A nanobody against a Bacillus metallo-endopeptidase

The target was an ImmA/IrrE family metallo-endopeptidase from Bacillus, or possibly one domain of it. Its binding site combined helices with nearby strands and loops, presenting both aromatic and charged side chains.

Target sequence: MTTMNLSNEFMNKYYILKEVAKKMGYKTIITNRGVSFCGHLTKEITVSVRNKEANGIFEFAHELGHCKQFRKRWIKLGEDKEIIKQYYRERDKSKLRFMLDEVDAWIKGYILLKRNGIKTKGYITHAAYCVDSHFQTKPNTVKN

Starting nanobody: EVQLVESGGGLVQAGGSLRLSCVASGINVEFHALAWYRQPPGNERDWVATIFASIKGYADSVKGRFTVSRDNAKNTLYLQMNSLEPEDTATYYCWDENLAIWGQGTLVTVSS

Here is the predicted structure of the unmutated complex.
Amino acid sequence: MTTMNLSNEFMNKYYILKEVAKKMGYKTIITNRGVSFCGHLTKEITVSVRNKEANGIFEFAHELGHCKQFRKRWIKLGEDKEIIKQYYRERDKSKLRFMLDEVDAWIKGYILLKRNGIKTKGYITHAAYCVDSHFQTKPNTVKN
Amino acid sequence: EVQLVESGGGLVQAGGSLRLSCVASGINVEFHALAWYRQPPGNERDWVATIFASIKGYADSVKGRFTVSRDNAKNTLYLQMNSLEPEDTATYYCWDENLAIWGQGTLVTVSS
């Protein structure tokens, strides 16, 4: 049970996506800290609501996109920690390779939201913001 | 082989500053979600800070005093710790979220 004051709209969408995560073998955590992330070794998706609640849902869909990317490898190659490490080594080879995977995950997330009847207004704007964050050389926000 | 190697820990007086480094090998720090955790004596590891791309997050207890940063050319993660308090005494660990890998830790002791 989360202790955060999250809207009914957020929780409804979250539970729809949580069931998608569960079917792929991933558990989920909601946080108001850090960043949204999918851990393939831990089988855990962190959904950050540090920004707006809607952005948390969009990021959750994005992380499920990464899970779908990785699930194709599991089915084809079997479960193995070395396969997960190899996936990251391949992704790390170039910024172009990394960014293509990121864009693909945003595309897969969009399709997932549409298939589950979740509104996508603002999705493309948020995806563009997140993609752009990988090209910034200096932070745009005030640091603590 | 993926390794995270922390350094820069030591003994410092309250009010002082310290910069920790975490040198990575076997990964590219630019594309990983990386974090600092700390384990005070006799306690569990606590999250301190996270960095991914240009996005940073901090625990409430360190906001305004600690800064996480990254040097992609050196494949190194940093934690700048200012206005240190005795409560900051802990072993500090570098963590790779993607691979679920810890560094060995570096001890920070803040004396009164």

All structures and binding effects here were computed, and would need experiments to confirm them. Numbering runs sequentially along each chain, not by an antibody scheme. Residues in three-letter form belong to the target unless assigned to the binder, whose binding loops are CDR1, CDR2 and CDR3.

The first step changed phenylalanine 31 to leucine in CDR1 and asparagine 98 to phenylalanine in CDR3. The original ring lay against the target's Asp92, Ser94, Lys95 and Phe98, and the asparagine against Tyr88. With both in place, the binder was predicted to match the starting design, which was kept. The leucine lost Ser94 while the new phenylalanine reached Arg91, so loss and gain may have cancelled.

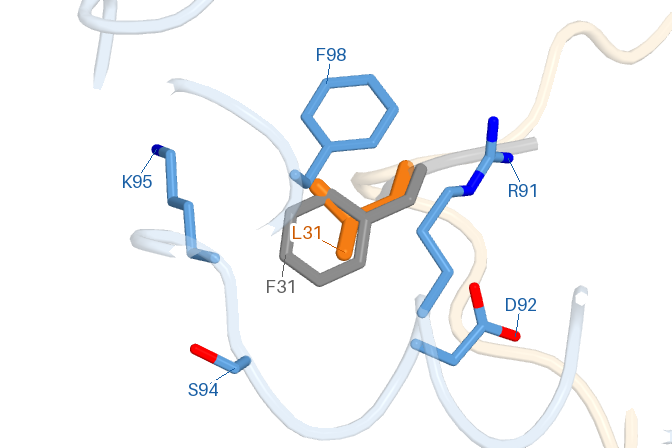
Phenylalanine 31 to leucine near Asp92, Lys95 and Phe98, with the old side chain gray, the new one orange and target residues blue. The close-ups each come from a single predicted structure, whose polar contacts are dashed; the text counts only contacts that most of the models share.

Next came serine 54 to arginine in CDR2 and leucine 99 to tyrosine in CDR3. The serine hydrogen-bonded to Gln136 and the Ser133 backbone, and the leucine touched Lys85 and Tyr88. Predicted affinity held steady, and neither was adopted. The arginine traded Gln136 for a salt bridge to Asp132, and the tyrosine bonded to the Lys85 backbone. Exposed polar contacts compete with water, which may explain the lack of gain.

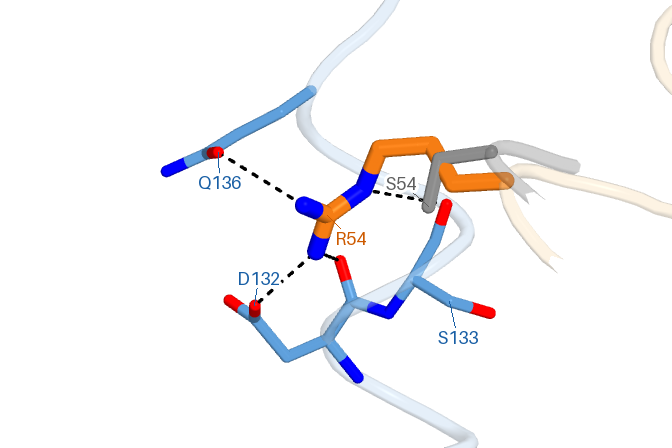
Serine 54 to arginine, with the target's Asp132, Ser133 and Gln136.

The third step changed asparagine 98 to glutamine, lengthening the amide that rested on Tyr88. The modelled complex was about as stable as before, so asparagine stayed. Glutamine touched the same ring, apparently doing the same job.

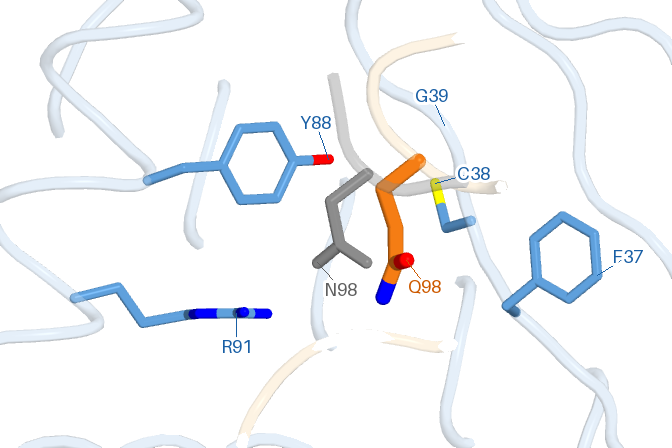
Asparagine 98 to glutamine near the target's Phe37, Tyr88 and Arg91.

Step four changed asparagine 28 to aspartate and phenylalanine 31 to tyrosine. Both original CDR1 residues touched Asp92. This binder was predicted to fall far short of the starting design and was dropped. It could not be placed reliably on the target. A negative charge near Asp92 could have been repelled, but the two mutations were not separated.

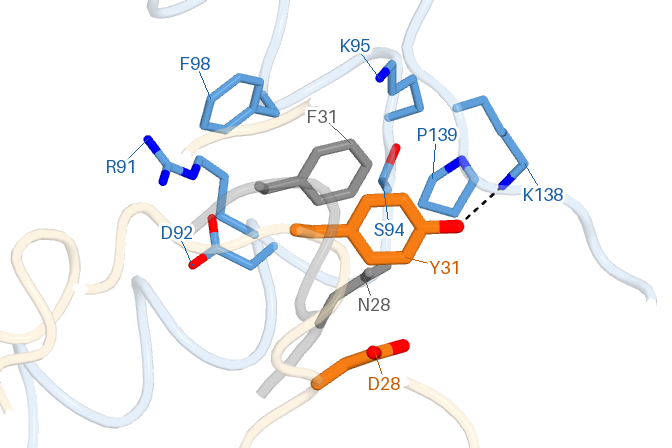
Phenylalanine 31 to tyrosine and asparagine 28 to aspartate, with the target's Arg91, Asp92 and Lys95.

Step five combined glutamate 30 to arginine, serine 54 to histidine, asparagine 98 to glutamine and alanine 100 to threonine. The glutamate formed a salt bridge with Lys95, the serine bonded to Ser133 and Gln136, the asparagine touched Tyr88, and the alanine grazed Leu41 and Thr42. Predicted affinity declined sharply, and the set was discarded. No dependable binding arrangement emerged. Reversing the charge opposite Lys95 was a plausible cause, though not an isolated one.

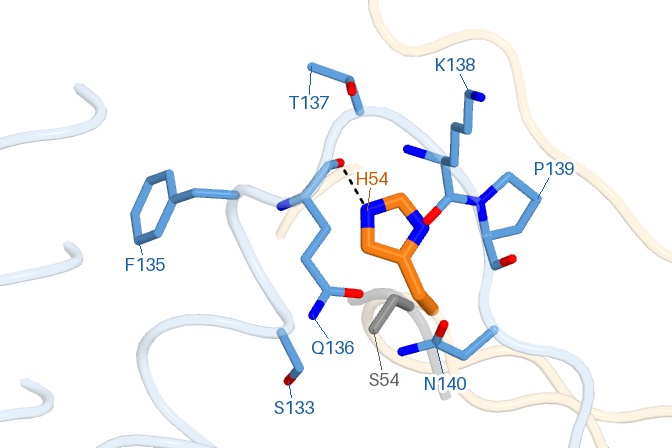
Serine 54 to histidine near the target's Ser133, Gln136 and Asn140.

Step six changed phenylalanine 52 to tyrosine and glycine 57 to histidine, both in CDR2. The phenylalanine lay against Phe98 and His134, while the glycine had no consistent partner. The complex was predicted to be more stable, making this the best design so far. The tyrosine touched Val35 and hydrogen-bonded to His134. The histidine bonded to the Gly34 backbone and met Arg50 and Val142. Together they probably engaged surface that had gone unused.

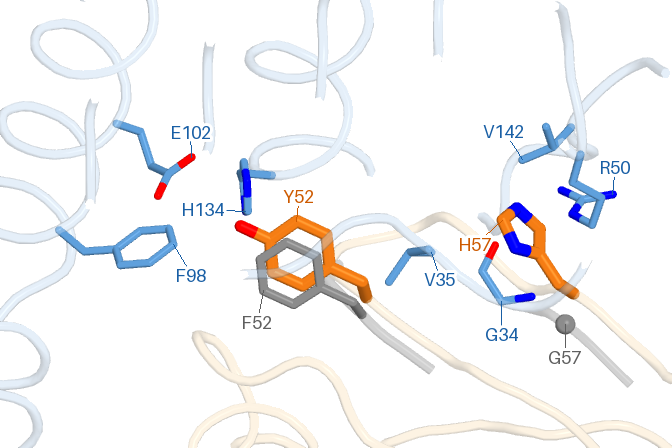
Phenylalanine 52 to tyrosine and glycine 57 to histidine, with the target's Gly34, Val35, His134 and Val142.

Step seven changed glutamate 30 to proline, replacing the charged partner of Lys95. With proline in place, the binder was predicted to underperform the best design so far, so glutamate stayed. The binder shifted, and the proline only brushed Thr137. Losing the salt bridge was the likely cost, though proline may also have distorted CDR1.

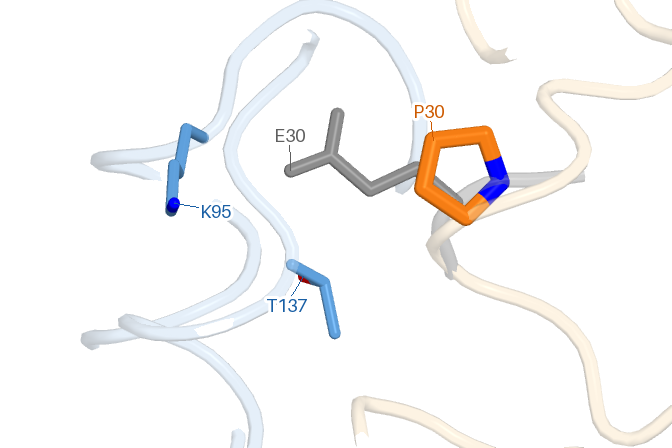
Glutamate 30 to proline, with the target's Lys95 and Thr137.

Step eight made four mutations: glutamate 30 to lysine, phenylalanine 31 to valine, tyrosine 52 to phenylalanine and leucine 99 to isoleucine. The old residues engaged Lys95, the patch from Arg91 to Phe98, Val35 and His134, and Tyr88, respectively. Computed affinity fell steeply, and none was kept. The model found no trustworthy fit. A positive charge facing Lys95 was again a suspect, but blame could not be assigned.

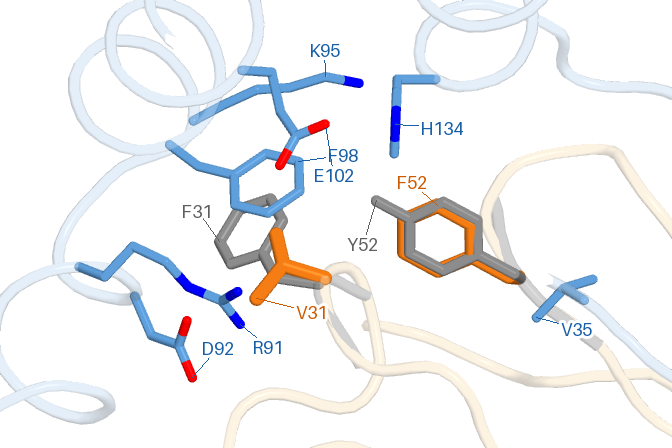
Tyrosine 52 to phenylalanine and phenylalanine 31 to valine, laid onto the earlier design's pose near the target's Val35, Phe98 and His134.

Step nine changed isoleucine 55 to valine, trimming a CDR2 side chain that touched Tyr129, Ser133 and Val142. The complex was expected to be about as stable as before, and isoleucine was retained. Valine made only glancing contacts, suggesting that the extra carbon contributed little.

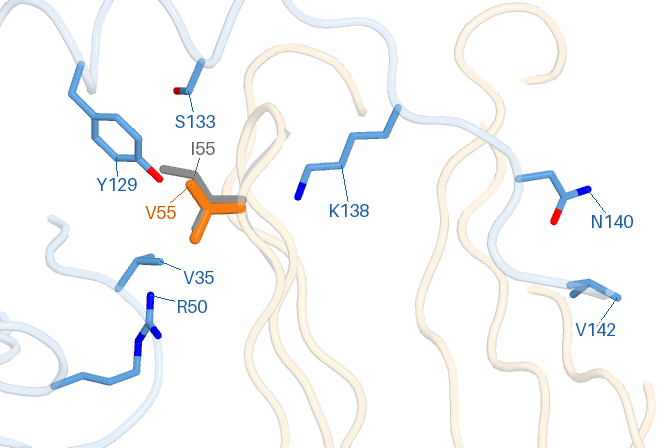
Isoleucine 55 to valine near the target's Tyr129, Ser133 and Val142.

Step ten changed phenylalanine 31 to valine alone, replacing the ring that spanned Asp92, Ser94, Lys95 and Phe98. This binder was predicted to trail the best design so far and was set aside. Valine kept the backbone hydrogen bond to Arg91 but lost Ser94 and Lys95. It was probably too short to cover the patch.

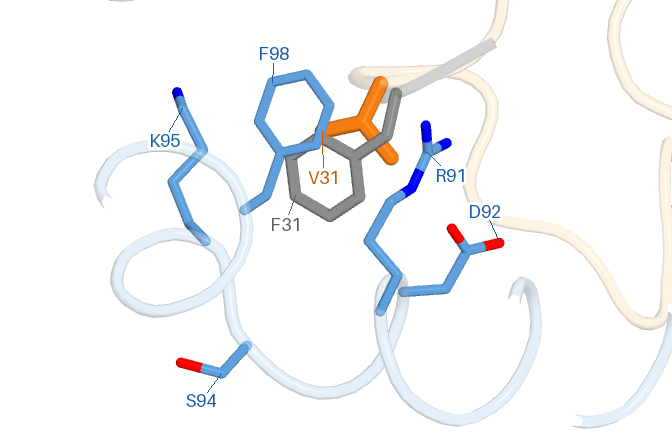
Phenylalanine 31 to valine, with the target's Arg91, Ser94, Lys95 and Phe98.

Step eleven changed glutamate 97 to proline in CDR3, where the glutamate lay against Phe37. Predicted affinity improved, and the proline was carried forward. It also touched Phe37, while the binder's Asn98 gained a hydrogen bond to Tyr88, its Leu99 reached Ile84, and its framework Asp46 formed a salt bridge with Arg33. A nonpolar ring probably suited Phe37 better than a carboxylate, and may have stiffened the loop.

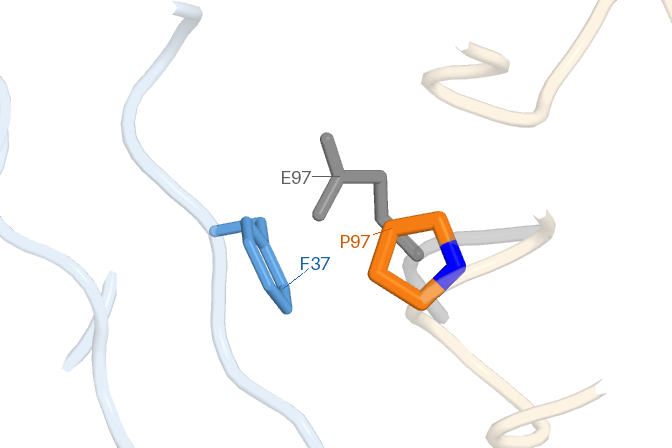
Glutamate 97 to proline beside the target's Phe37.

Step twelve changed tyrosine 52 to arginine and alanine 53 to threonine. The tyrosine sat against Val35 and His134, and the alanine against Ser133 and His134. The modelled complex became less stable, so both were rejected. The binder moved, and the arginine left both partners for the Ser36 backbone. Threonine added hydrogen bonds to Ser133, but these perhaps could not repay the lost aromatic packing.

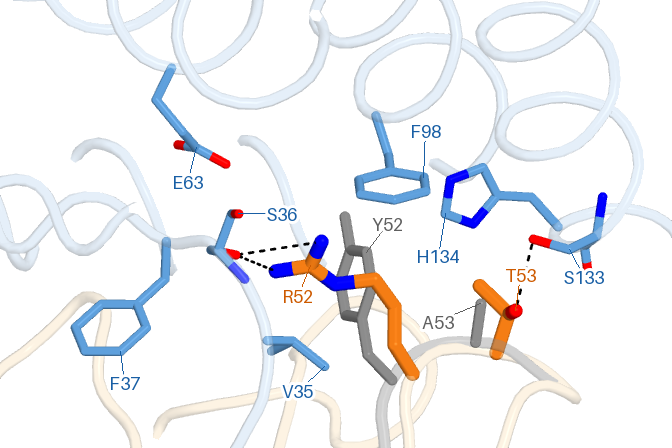
Tyrosine 52 to arginine and alanine 53 to threonine, with the target's Val35, Ser36, Ser133 and His134.

Step thirteen combined phenylalanine 31 to tyrosine, alanine 33 to proline, lysine 56 to leucine and leucine 99 to isoleucine. The phenylalanine covered its patch around Lys95, the alanine grazed Val35, the lysine had no stable contact, and the leucine touched Ile84, Lys85 and Tyr88. With these in place, the binder was predicted to outperform the best design so far and replaced it.

The tyrosine kept the ring's contacts and added a hydrogen bond to the Lys95 backbone, so it was not inherently harmful in step four. The new leucine rested on Pro139, and its backbone bonded with those of Asn140 and Val142. The proline made only light contacts, and the isoleucine kept just Tyr88. Backbone pairing with the target's tail may have helped, but no single mutation could be credited.

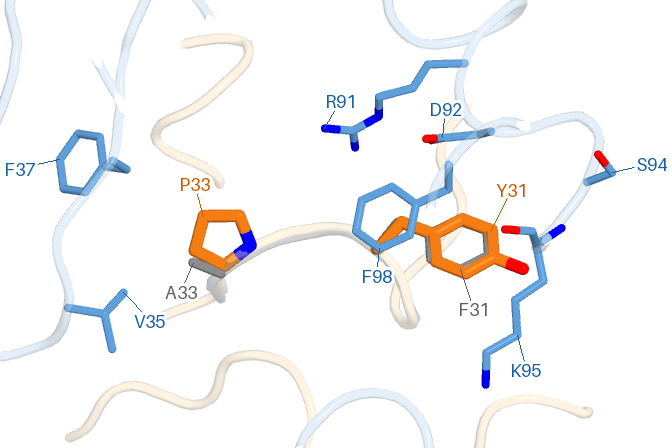
Phenylalanine 31 to tyrosine and alanine 33 to proline, with the target's Val35, Phe37, Lys95 and Phe98.

Step fourteen changed tyrosine 58 to phenylalanine, removing the hydroxyl from a CDR2 ring that touched Thr141. Computed affinity was essentially unchanged, and tyrosine stayed. Phenylalanine kept that contact and added a backbone hydrogen bond to Asn144, so the hydroxyl seemed dispensable.

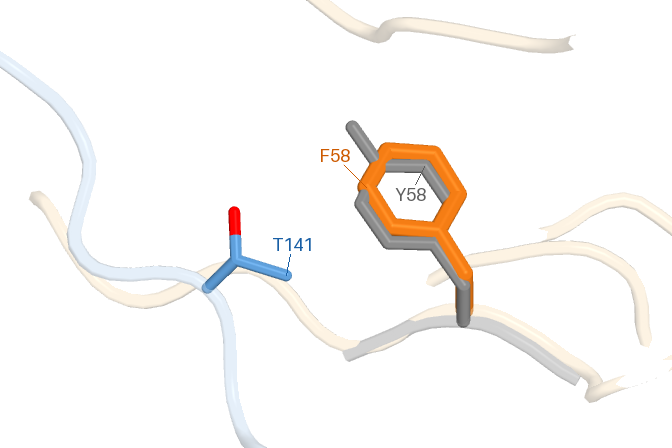
Tyrosine 58 to phenylalanine beside the target's Thr141.

Step fifteen changed serine 54 to valine and asparagine 98 to arginine. The serine bonded to the backbones of Ser133 and Asn140, and the asparagine touched Tyr88. The complex was predicted to be less stable, and the pair was dropped. Valine lost the hydrogen bonds to Ser133, while the arginine sat close to the similarly charged Arg91. Either could have been responsible.

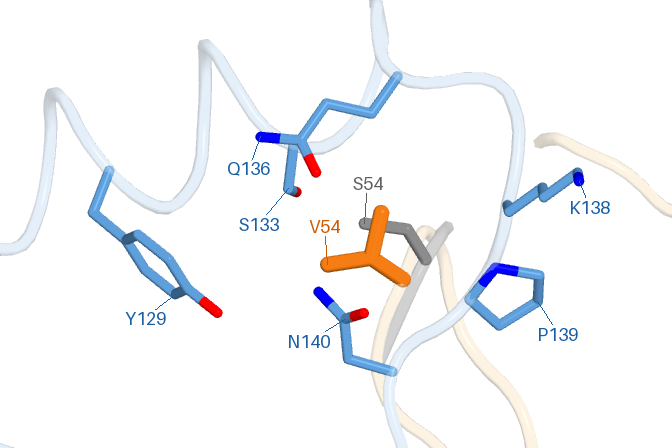
Serine 54 to valine near the target's Ser133, Gln136, Pro139 and Asn140.

Step sixteen changed serine 54 to alanine, removing the hydroxyl that bonded to the Ser133 backbone. This binder was predicted to match the best design so far, which was retained. Alanine kept the backbone pairing with Ser133 and touched Gln136, though it lost Asn140. The hydroxyl apparently mattered little.

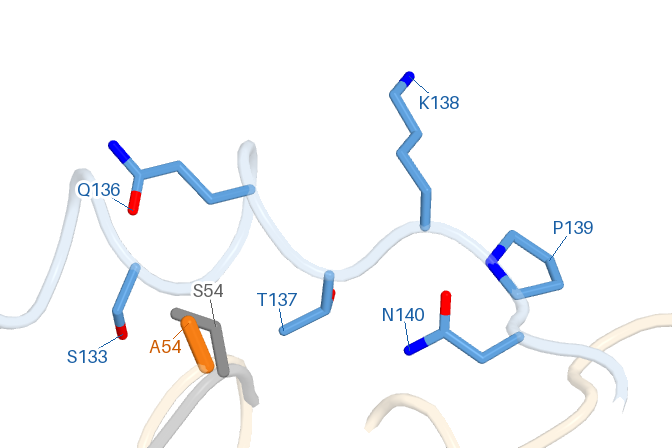
Serine 54 to alanine, with the target's Ser133, Gln136 and Asn140.

Step seventeen changed asparagine 98 to isoleucine, putting a nonpolar side chain where the amide met Tyr88. Predicted affinity held steady, so asparagine remained. Isoleucine touched both Tyr88 and Phe37, but the binder's His32 lost Tyr88. The position seemed to accept varied uncharged residues.

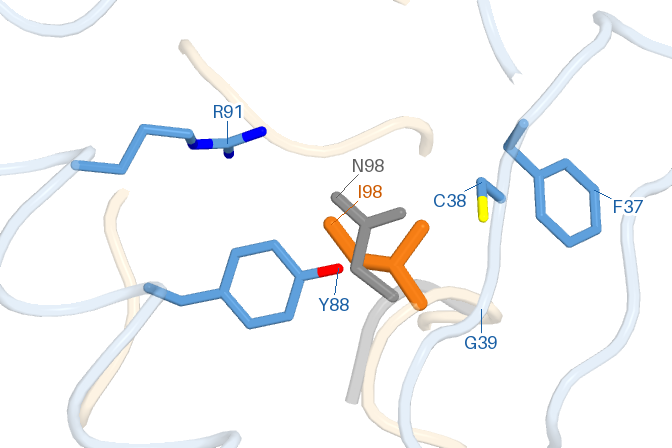
Asparagine 98 to isoleucine near the target's Phe37 and Tyr88.

Step eighteen changed tyrosine 52 to histidine, shrinking the ring that lay against Val35 and His134. The computed complex was less stable, and tyrosine was kept. Histidine scarcely reached either partner, and the binder's Thr50 lost Gly34. The smaller, more polar ring probably filled the space poorly.

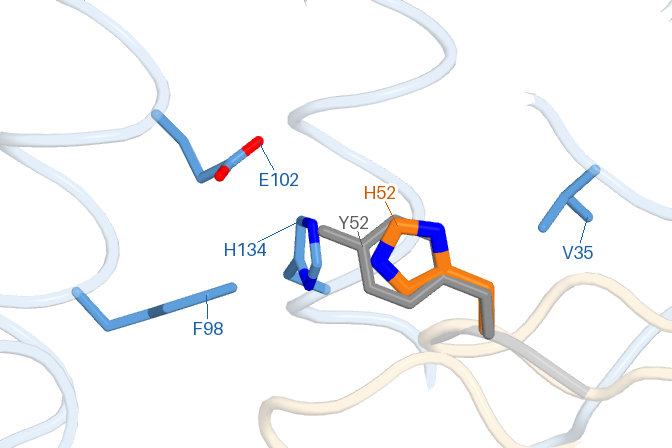
Tyrosine 52 to histidine, with the target's Val35, Phe98 and His134.

The best design overall came from step thirteen and was predicted to bind far better than the start, with a confidently modelled interface. The binder carried the mutations Tyr31, Pro33, Tyr52, Leu56, His57, Pro97 and Ile99.

Final nanobody: EVQLVESGGGLVQAGGSLRLSCVASGINVEYHPLAWYRQPPGNERDWVATIYASILHYADSVKGRFTVSRDNAKNTLYLQMNSLEPEDTATYYCWDPNIAIWGQGTLVTVSS

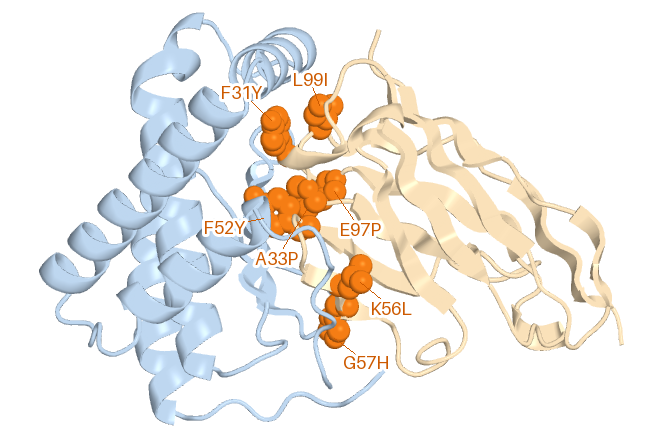
The whole final complex, with the target pale blue, the binder pale orange and side chains that differ from the start as orange spheres.

For this target, the predictions favored glutamate at binder position 30 facing Lys95, a large side chain at 31 reaching from Asp92 to Phe98, tyrosine at 52 against Val35 and His134, and proline at 97 on Phe37. They also favored a CDR2 that met Gly34 through histidine 57 and paired its backbone with Asn140 and Val142, although histidine 57 and leucine 56 arrived only alongside other mutations. Positions 54, 55 and 58 tolerated conservative changes, and 98 accepted several uncharged residues.

The predictions argued most directly against proline at 30, valine at 31 and histidine at 52. On weaker evidence from combined mutations, they also disfavored arginine at 52 and like charges near the target's Asp92, Lys95 or Arg91.